The binder covered a broad surface of RimM, a bacterial ribosome maturation factor, spanning several strands and the loops around them. Its short N-terminal strand paired with a strand of the target, its first helix lay beside a target loop, and its second helix ran across a largely nonpolar face toward the target's C-terminus.

The target sequence was: MNSSEFLCVGKIVGIHGIRGTVRVYSHSGDIAEFSQGNTLFLRGPKGDERVCTIEWCKPHGRHFLLGALELDSREQAAAVVGYELFALRASLPPLEDDTYYWDDLIGLAVFDKKTLLGRITSIIPTPGNDVYVVTDADTGKETLVPALKSVVGHIDLAAGTMQVSLPESL

The 69-residue starting minibinder was: MYIRITNNSEEEALPDAKIRLQEIEEELKELSYAGSNSEFSEEIIRELEKEKNYLERIMKQLLSWAKAQ

This is the structural model for those sequences.
């Protein structure tokens, strides 16, 4: 699967009911990424791959409930719990200013001035201000960076970098 | 999703972290109530608890930064 053409949009975190419905943790929280009729590409933790056609998707708390043509029973749904979900980049809605896909931010090298803090290893979503977890590969130290313009400066996706200005701690 | 970078202050960002924390607590409650402690349920619970830990850390940091201003 060519990663430049695909974006990781979520993960199957559970099942719902007996008819194959899965509970999906969406990295973006935008239901438009799960439009009816679109193809989702599933990758299991052991690297096995599957393809699903979305029949419907609806909000359920911070998750979505998702039905797919290929998932028709509790057993079929359970078999894909833990799988990551990928979509074709071309199938996703256009971005607004100051917005980014989750998958484009993961792995960026984060600098405070000339100091490398680490790379973004995860993003914690909130209703308004997400939090980047920046991990120093050498030490394992984790720096938390809130998605605020007072903190996050230039993002260069081509160079794979993000500039930040962290306030001094007390 | 579109990850937005906002003009909010550090103090204004605190409620967002608290809302997500409350949602995680509800999700953990639902998983414990579902009855089965399978390998998948335990992995999801560990991931949610890790996210909860990060949210608690950033809430302290945002409050500290807001007070320093």
């Amino acid at each position: 699967m060519n990663s430049s053409e695909f974006l990781c949009v979520g993960k199957i975190v559970g099942i719902h009911g007996i008819r194959g419905t899965v509970r999906v943790y969406s990295h973006s929280g935008d239901i438009a990424e799960f439009s009816q009729g679109n193809t989702l590409f599933l990758r299991g933790p052991k690297g096995d791959e599957r393809v699903c056609t979305i029949e419907w998707c609806k909000p359920h708390g911070r998750h979505f409930l998702l039905g797919a043509l290929e998932l028709d029973s509790r057993e079929q749904a359970a078999a894909v719990v833990g799988y990551e979900l990928f979509a074709l980049r071309a199938s996703l809605p256009p971005l607004e200013d100051d917005t980014y896909y989750w998958d484009d931010l993961i792995g960026l090298a984060v600098f405070d001035k000339k100091t490398l803090l680490g790379r973004i290893t995860s993003i914690i979503p909130t209703p308004g201000n997400d939090v980047y977890v920046v991990t120093d590969a050498d030490t394992g130290k984790e720096t938390l960076v809130p998605a605020l313009k007072s903190v996050v400066g230039h993002i260069d996706l081509a160079a794979g970098t993000m500039q930040v200005s962290l306030p001094e701690s007390l | 999703m579109y990850i937005r970078i906002t003009n909010n202050s550090e103090e204004e960002a605190l409620p967002d972290a608290k809302i997500r924390l409350q949602e995680i607590e509800e999700e953990l409650k639902e998983l414990s109530y579902a009855g089965s402690n399978s390998e998948f349920s335990e992995e999801i619970i560990r991931e949610l608890e890790k996210e909860k830990n990060y949210l608690e850390r950033i809430m302290k940091q945002l409050l500290s930064w807001a007070k320093a201003q």

All structures and binding effects described here came from computation rather than measurement. Each mutant carried one or more replacements in the binder and was compared with the current lead, initially the starting design.

The first mutant, E27D with L62F, was predicted to weaken the interaction. In the first helix, E27 had hydrogen bonded to target H63, whereas the shorter aspartate only rested against target R62. In the second helix, phenylalanine met target P146 as leucine had, but binder A68 lost contact with target L170. Reduced reach at position 27 was a plausible cause, although the replacements were not separated.

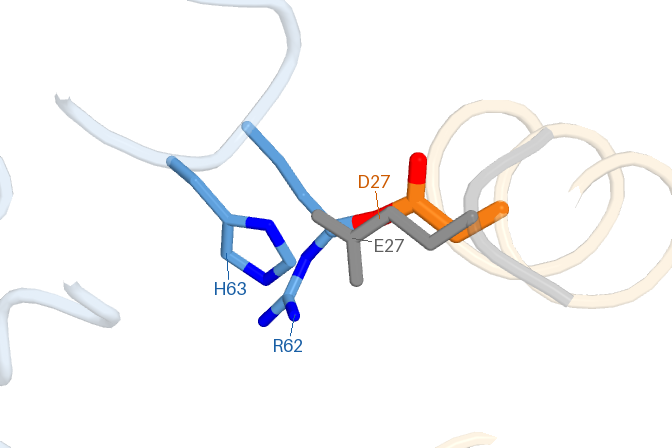
E27D beside target R62 and H63, with the old side chain in gray, the new one in orange and target residues in blue. Throughout, dashed lines are the polar contacts of just the one model drawn; the text follows the consensus of the predictions, so the two can differ.

With I5V, the complex was expected to form less readily. I5, in the loop after the binder's strand, had nestled among target Y100, A147, L148, K149 and V152. Valine retained the backbone hydrogen bond to target D98 but no longer reached Y100 or A147, and binder T6 and A13 lost their contacts with target N129. The smaller side chain may have filled the site less well and unsettled its neighbors.

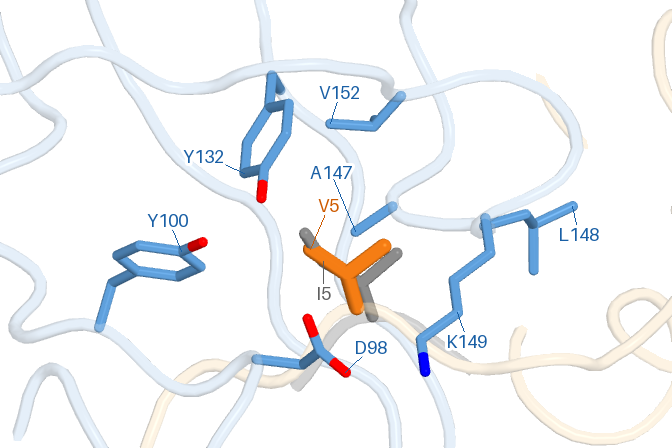
I5V among target D98, Y100, A147, L148, K149 and V152.

Y54L was modelled as a strongly affinity-reducing change. From the second helix, the tyrosine had covered target I124, V133 and L144 and hydrogen bonded to target E142. With leucine, no reliable binding arrangement emerged. This suggested that the site needed a broad ring, a polar tip or both, neither of which leucine supplied.

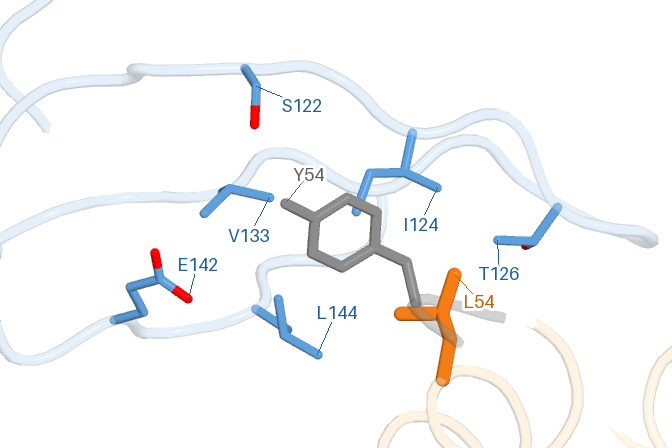
Y54L with target I124, V133, E142 and L144.

The computed effect of R57K was a weaker interaction. Arginine, one helical turn beyond Y54, had formed a salt bridge with target E142, hydrogen bonded to its backbone and lain against target L144. Lysine merely grazed L144, and contacts at both ends of the binder were lost. Positive charge alone was apparently insufficient without the longer reach and hydrogen-bonding geometry of arginine.

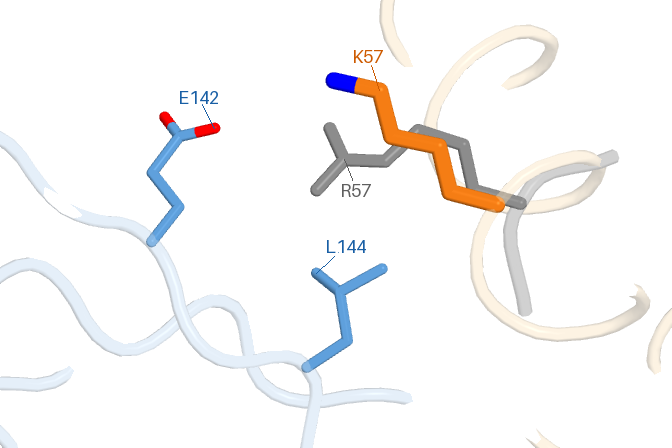
R57K beside target E142 and L144.

When the binder underwent D16L, E30Q and W65H, the complex was predicted to form far less readily. D16 had hydrogen bonded to the backbone of target G128, while E30 had no persistent partner. W65, late in the second helix, had covered target P146, L166 and P167 and donated a hydrogen bond to the P167 backbone. The mutant could not be placed with confidence. Losing the large indole was a likely contributor, as was losing the polar group at position 16.

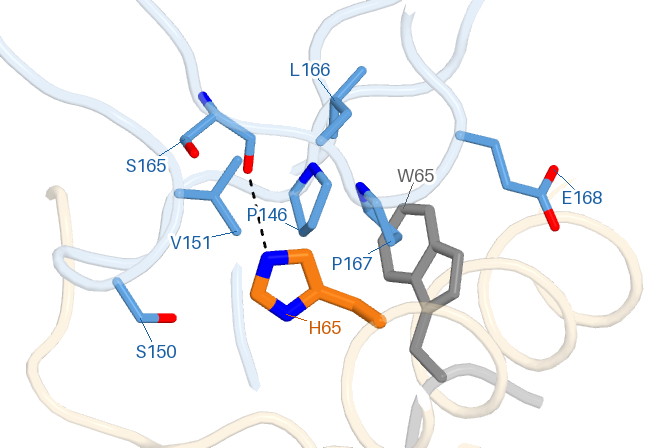
W65H near target P146, L166 and P167.

The pair I5K and D16N was affinity-neutral in the model. Lysine gave up the nonpolar packing of I5 and only brushed target D98. Asparagine stayed against target P127 and hydrogen bonded to target N129 instead of G128, while binder M1 gained contact with target W102. These new contacts may have offset the loss, but the result sat awkwardly beside I5V and showed that packing at position 5 was not indispensable.

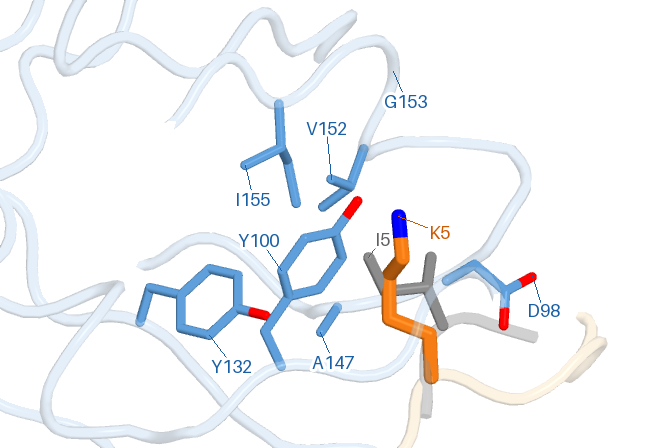
I5K with target D98, Y100, A147 and V152.

Together, R4Q, I5L and F40L left the predicted interaction about the same. Glutamine only skimmed target T99, against which R4 had rested. Leucine at position 5 kept the backbone bond to target D98 and most of the isoleucine's packing, and leucine at position 40, in the second helix, still met target V81. Similar nonpolar side chains seemed to serve at both sites.

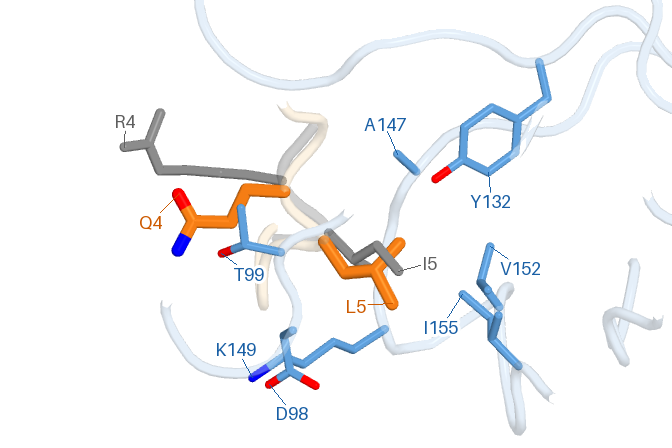
I5L and R4Q near target D98, T99, A147, K149 and V152.

With T6W and W65R, the complex was expected to form much less readily. The loop residue T6 had hydrogen bonded to target N129 and, through its backbone, to target A147 and K149. No dependable model of the complex was obtained. Tryptophan may have crowded this closely held loop, while charged arginine was probably a poor substitute for W65 against target P146, L166 and P167; either could have accounted for the result.

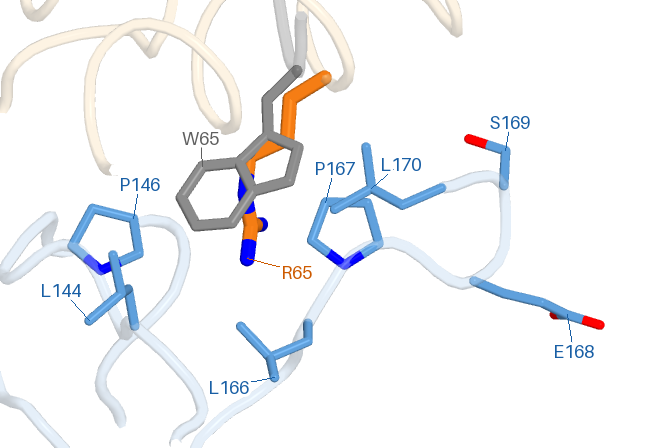
W65R near target P146, L166, P167 and L170.

The combination of A13L, D16S and L55I sharply reduced the computed affinity. The local contacts did little to explain this. L13 added packing against target L148, S16 kept the hydrogen bond to the target G128 backbone, and I55 still touched target I124. Farther along the second helix, however, R57 and L62 lost contacts with the target, perhaps because the helices had shifted.

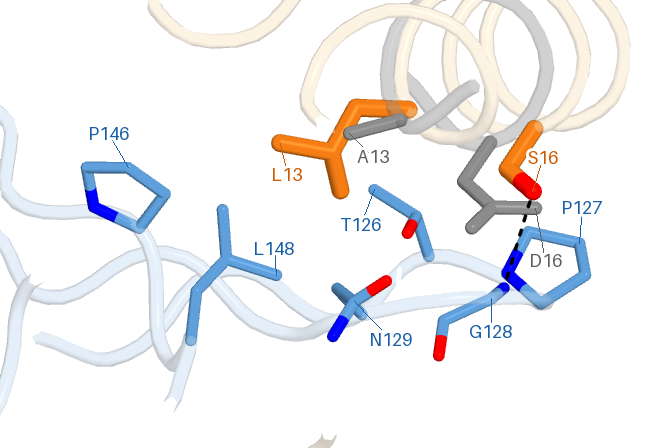
D16S and A13L near target P127, G128, N129 and L148.

The next mutant, N8V with E10L, was predicted to strengthen the interaction. Valine, in the loop before the first helix, traded the asparagine's hydrogen bond to target N129 for packing against target L148. Leucine, early in that helix, settled on target P167, which the glutamate had only grazed. Nonpolar contact here appeared to outweigh the loss of N129 contacts, including those of binder T6 and A13. Both replacements were carried forward in the new lead.

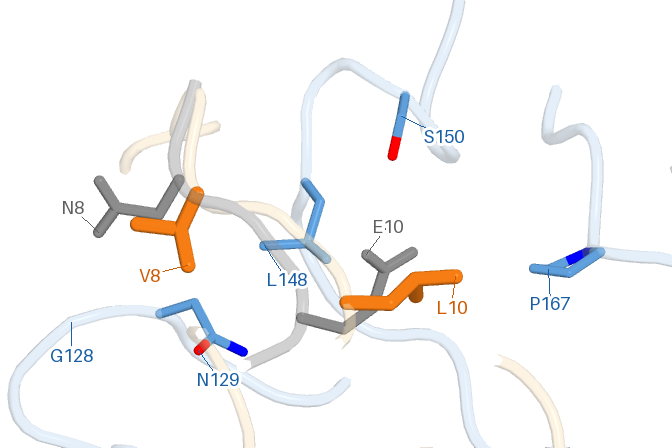
N8V and E10L with target N129, L148 and P167.

After R4A, the complex was expected to form about as readily as that of the current lead. In that lead, R4 formed a salt bridge with target E96 and rested on target T99; alanine made only glancing contacts. As is common for exposed charge pairs, the bridge seemed to contribute little, in keeping with the earlier tolerance of glutamine.

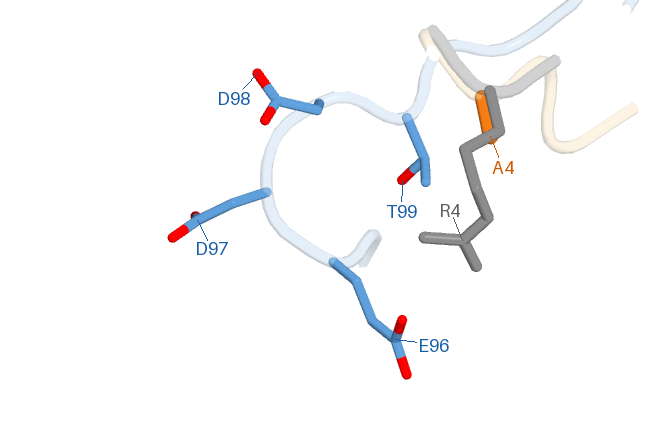
R4A beside target E96, D98 and T99.

I3V with L10I lowered the modelled affinity. In the binder's strand, I3 had packed against target W102, L105, I123, D130 and Y132. Valine preserved the backbone pairing with target Y100 but lost W102 and Y132, whereas isoleucine at position 10 still met target P167. Position 3 was thus the likelier cause, since valine gave up packing without offering another side-chain interaction.

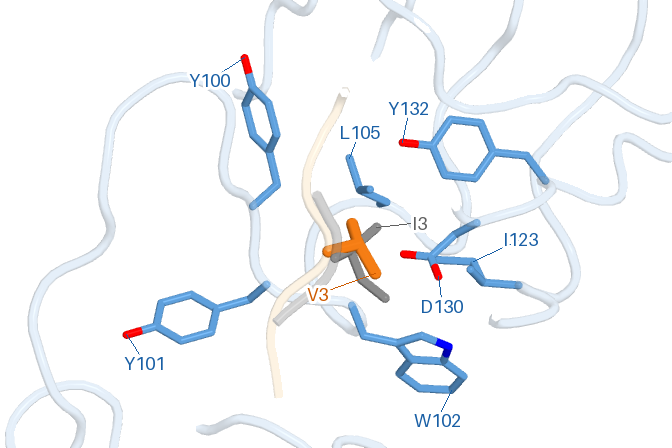
I3V among target Y100, W102, L105, I123, D130 and Y132.

Combining Y2V, I5G and R57E was predicted to weaken the interaction severely. Y2 had lain against target L95, T99 and Y101 and hydrogen bonded to target D30. The mutant had no well-defined position on the target. Valine removed that aromatic ring, glycine removed the packing of I5 and probably loosened the loop, and glutamate put a like charge near target E142. Their individual costs remained unknown.

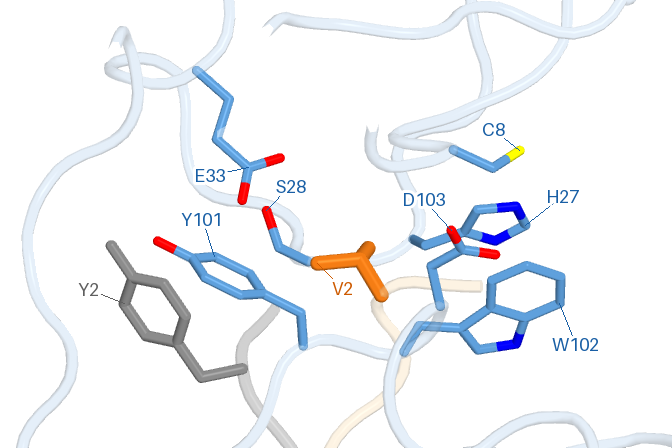
Y2V, superimposed on the earlier design's pose, near target H27, S28, E33, Y101 and W102.

With E23M, Y54F and I58A, the complex was again expected to form far less readily, and its arrangement was uncertain. E23, in the first helix, had no stable contact in the current lead. Phenylalanine lacked the hydroxyl for hydrogen bonding to target E142, and alanine was too short to reproduce the packing of I58 against target V131 and L144. The result was consistent with the sensitivity seen for Y54L but did not isolate the hydroxyl's role.

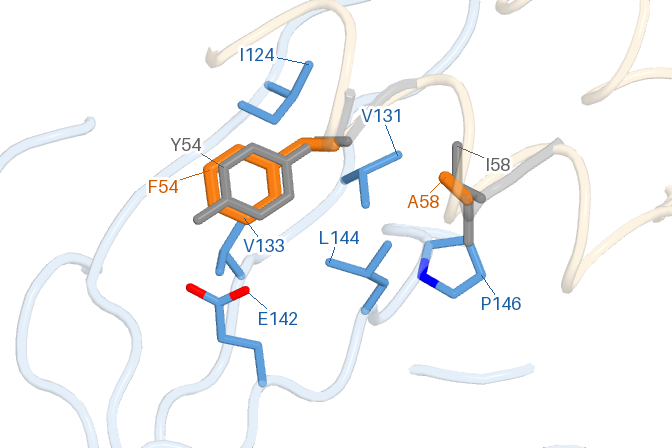
Y54F and I58A, superimposed on the earlier design's pose, with target I124, V131, V133, E142 and L144.

The R4L, T6W and R20W mutant showed a large loss of predicted affinity and could not be positioned reliably. R20, in the first helix, had rested on target T126, close to the like charge of target R62. Since R4 had proved dispensable, the tryptophans were the stronger suspects. Both mutants containing T6W fared very poorly, suggesting crowding where the binder's backbone met target A147 and K149, though this replacement was never examined alone.

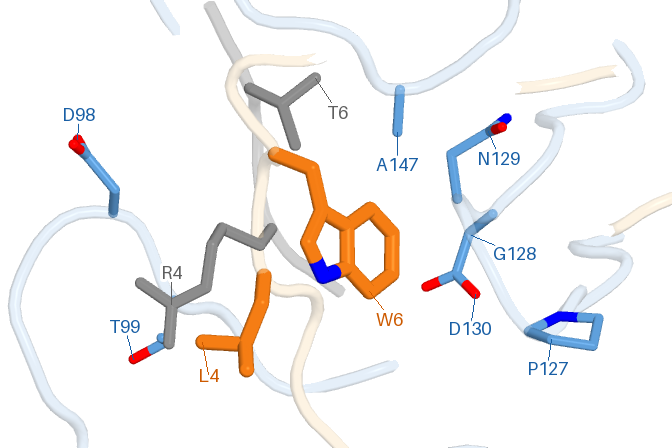
T6W and R4L near target D98, T99, G128, N129 and A147.

E23Q made little difference to the computed interaction. The glutamate had lacked a steady partner in the current lead, and glutamine came to rest against target R62. Neither the charge nor this added contact appeared to matter much.

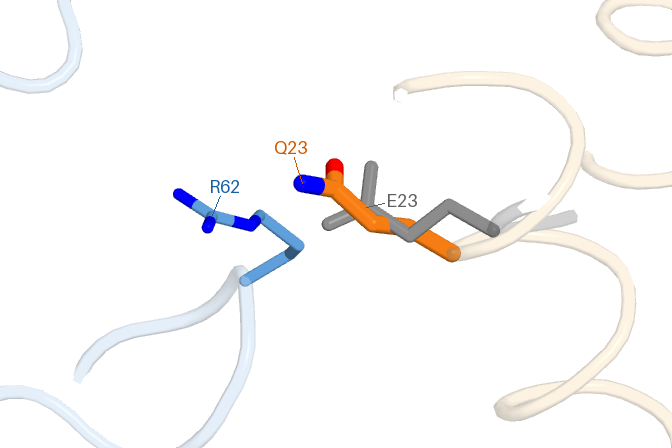
E23Q beside target R62.

When the binder underwent I3S, the complex was predicted to form more readily. Serine surrendered most of the isoleucine's packing but kept the backbone pairing with target Y100 and hydrogen bonded to target D130 and Y132. Binder M1 and Y2 also gained backbone hydrogen bonds to target W102. Unlike valine, serine could engage the polar groups of this site, which probably explained the difference. I3S was added to the lead.

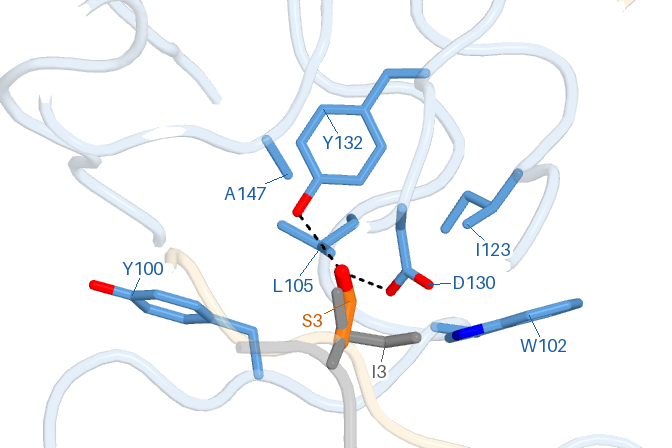
I3S among target Y100, W102, D130 and Y132.

Y2F, D16N and K50R together enhanced the modelled affinity. Phenylalanine kept the tyrosine's contacts with target T99, Y101 and W102 and lay against target D30 and L95 in place of S28. Asparagine exchanged the aspartate's contacts with target P127 and G128 for a hydrogen bond to target N129, while position 50, in the second helix, remained without a steady partner. Elsewhere, binder L10 reached target L148 and binder E27 formed a salt bridge with target R62. No single replacement could be credited, and all three were retained.

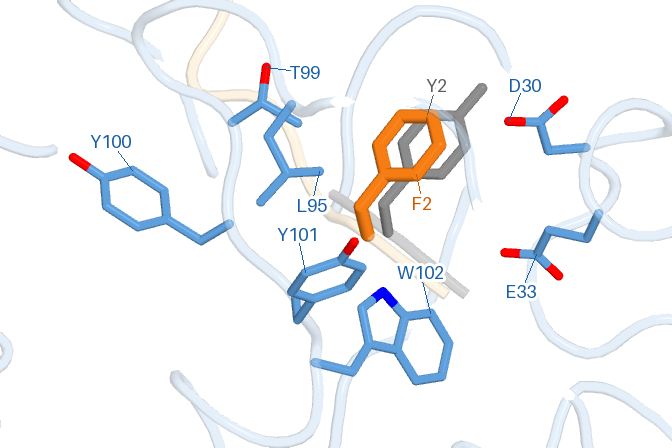
Y2F with target D30, L95, T99, Y101 and W102.

This design, carrying Y2F, I3S, N8V, E10L, D16N and K50R, was the best overall. Its predicted binding was far better than that of the starting design, and its interface was modelled with confidence.

Its sequence was: MFSRITNVSLEEALPNAKIRLQEIEEELKELSYAGSNSEFSEEIIRELEREKNYLERIMKQLLSWAKAQ

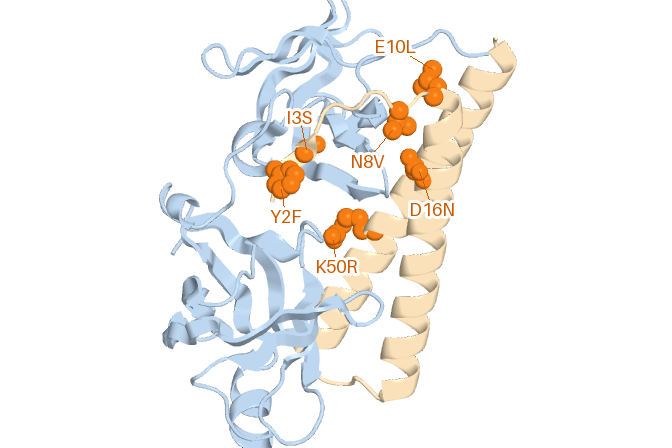
The whole final complex, with the target in pale blue, the binder in pale orange and side chains differing from the start as orange spheres.

Overall, the predictions favored a binder whose N-terminal backbone paired with target D98, Y100, W102, A147 and K149, with a small hydrogen-bonding residue at position 3 facing target D130 and Y132. The best design also placed an aromatic ring at position 2, isoleucine at 5, compact threonine at 6, and nonpolar residues at 8 and 10 against target L148 and P167. On the second helix, the clearest preferences were tyrosine at 54 and arginine at 57, both engaging target E142. Evidence from combined replacements also supported a sizeable nonpolar residue at 58, tryptophan at 65 and, in the first helix, glutamate at 27. Positions 4 and 23 tolerated the single replacements tried. The predictions argued against I5V, Y54L and R57K directly and, less certainly, against valine at 3, bulk at 6, negative charge at 57, and smaller or charged substitutes for W65.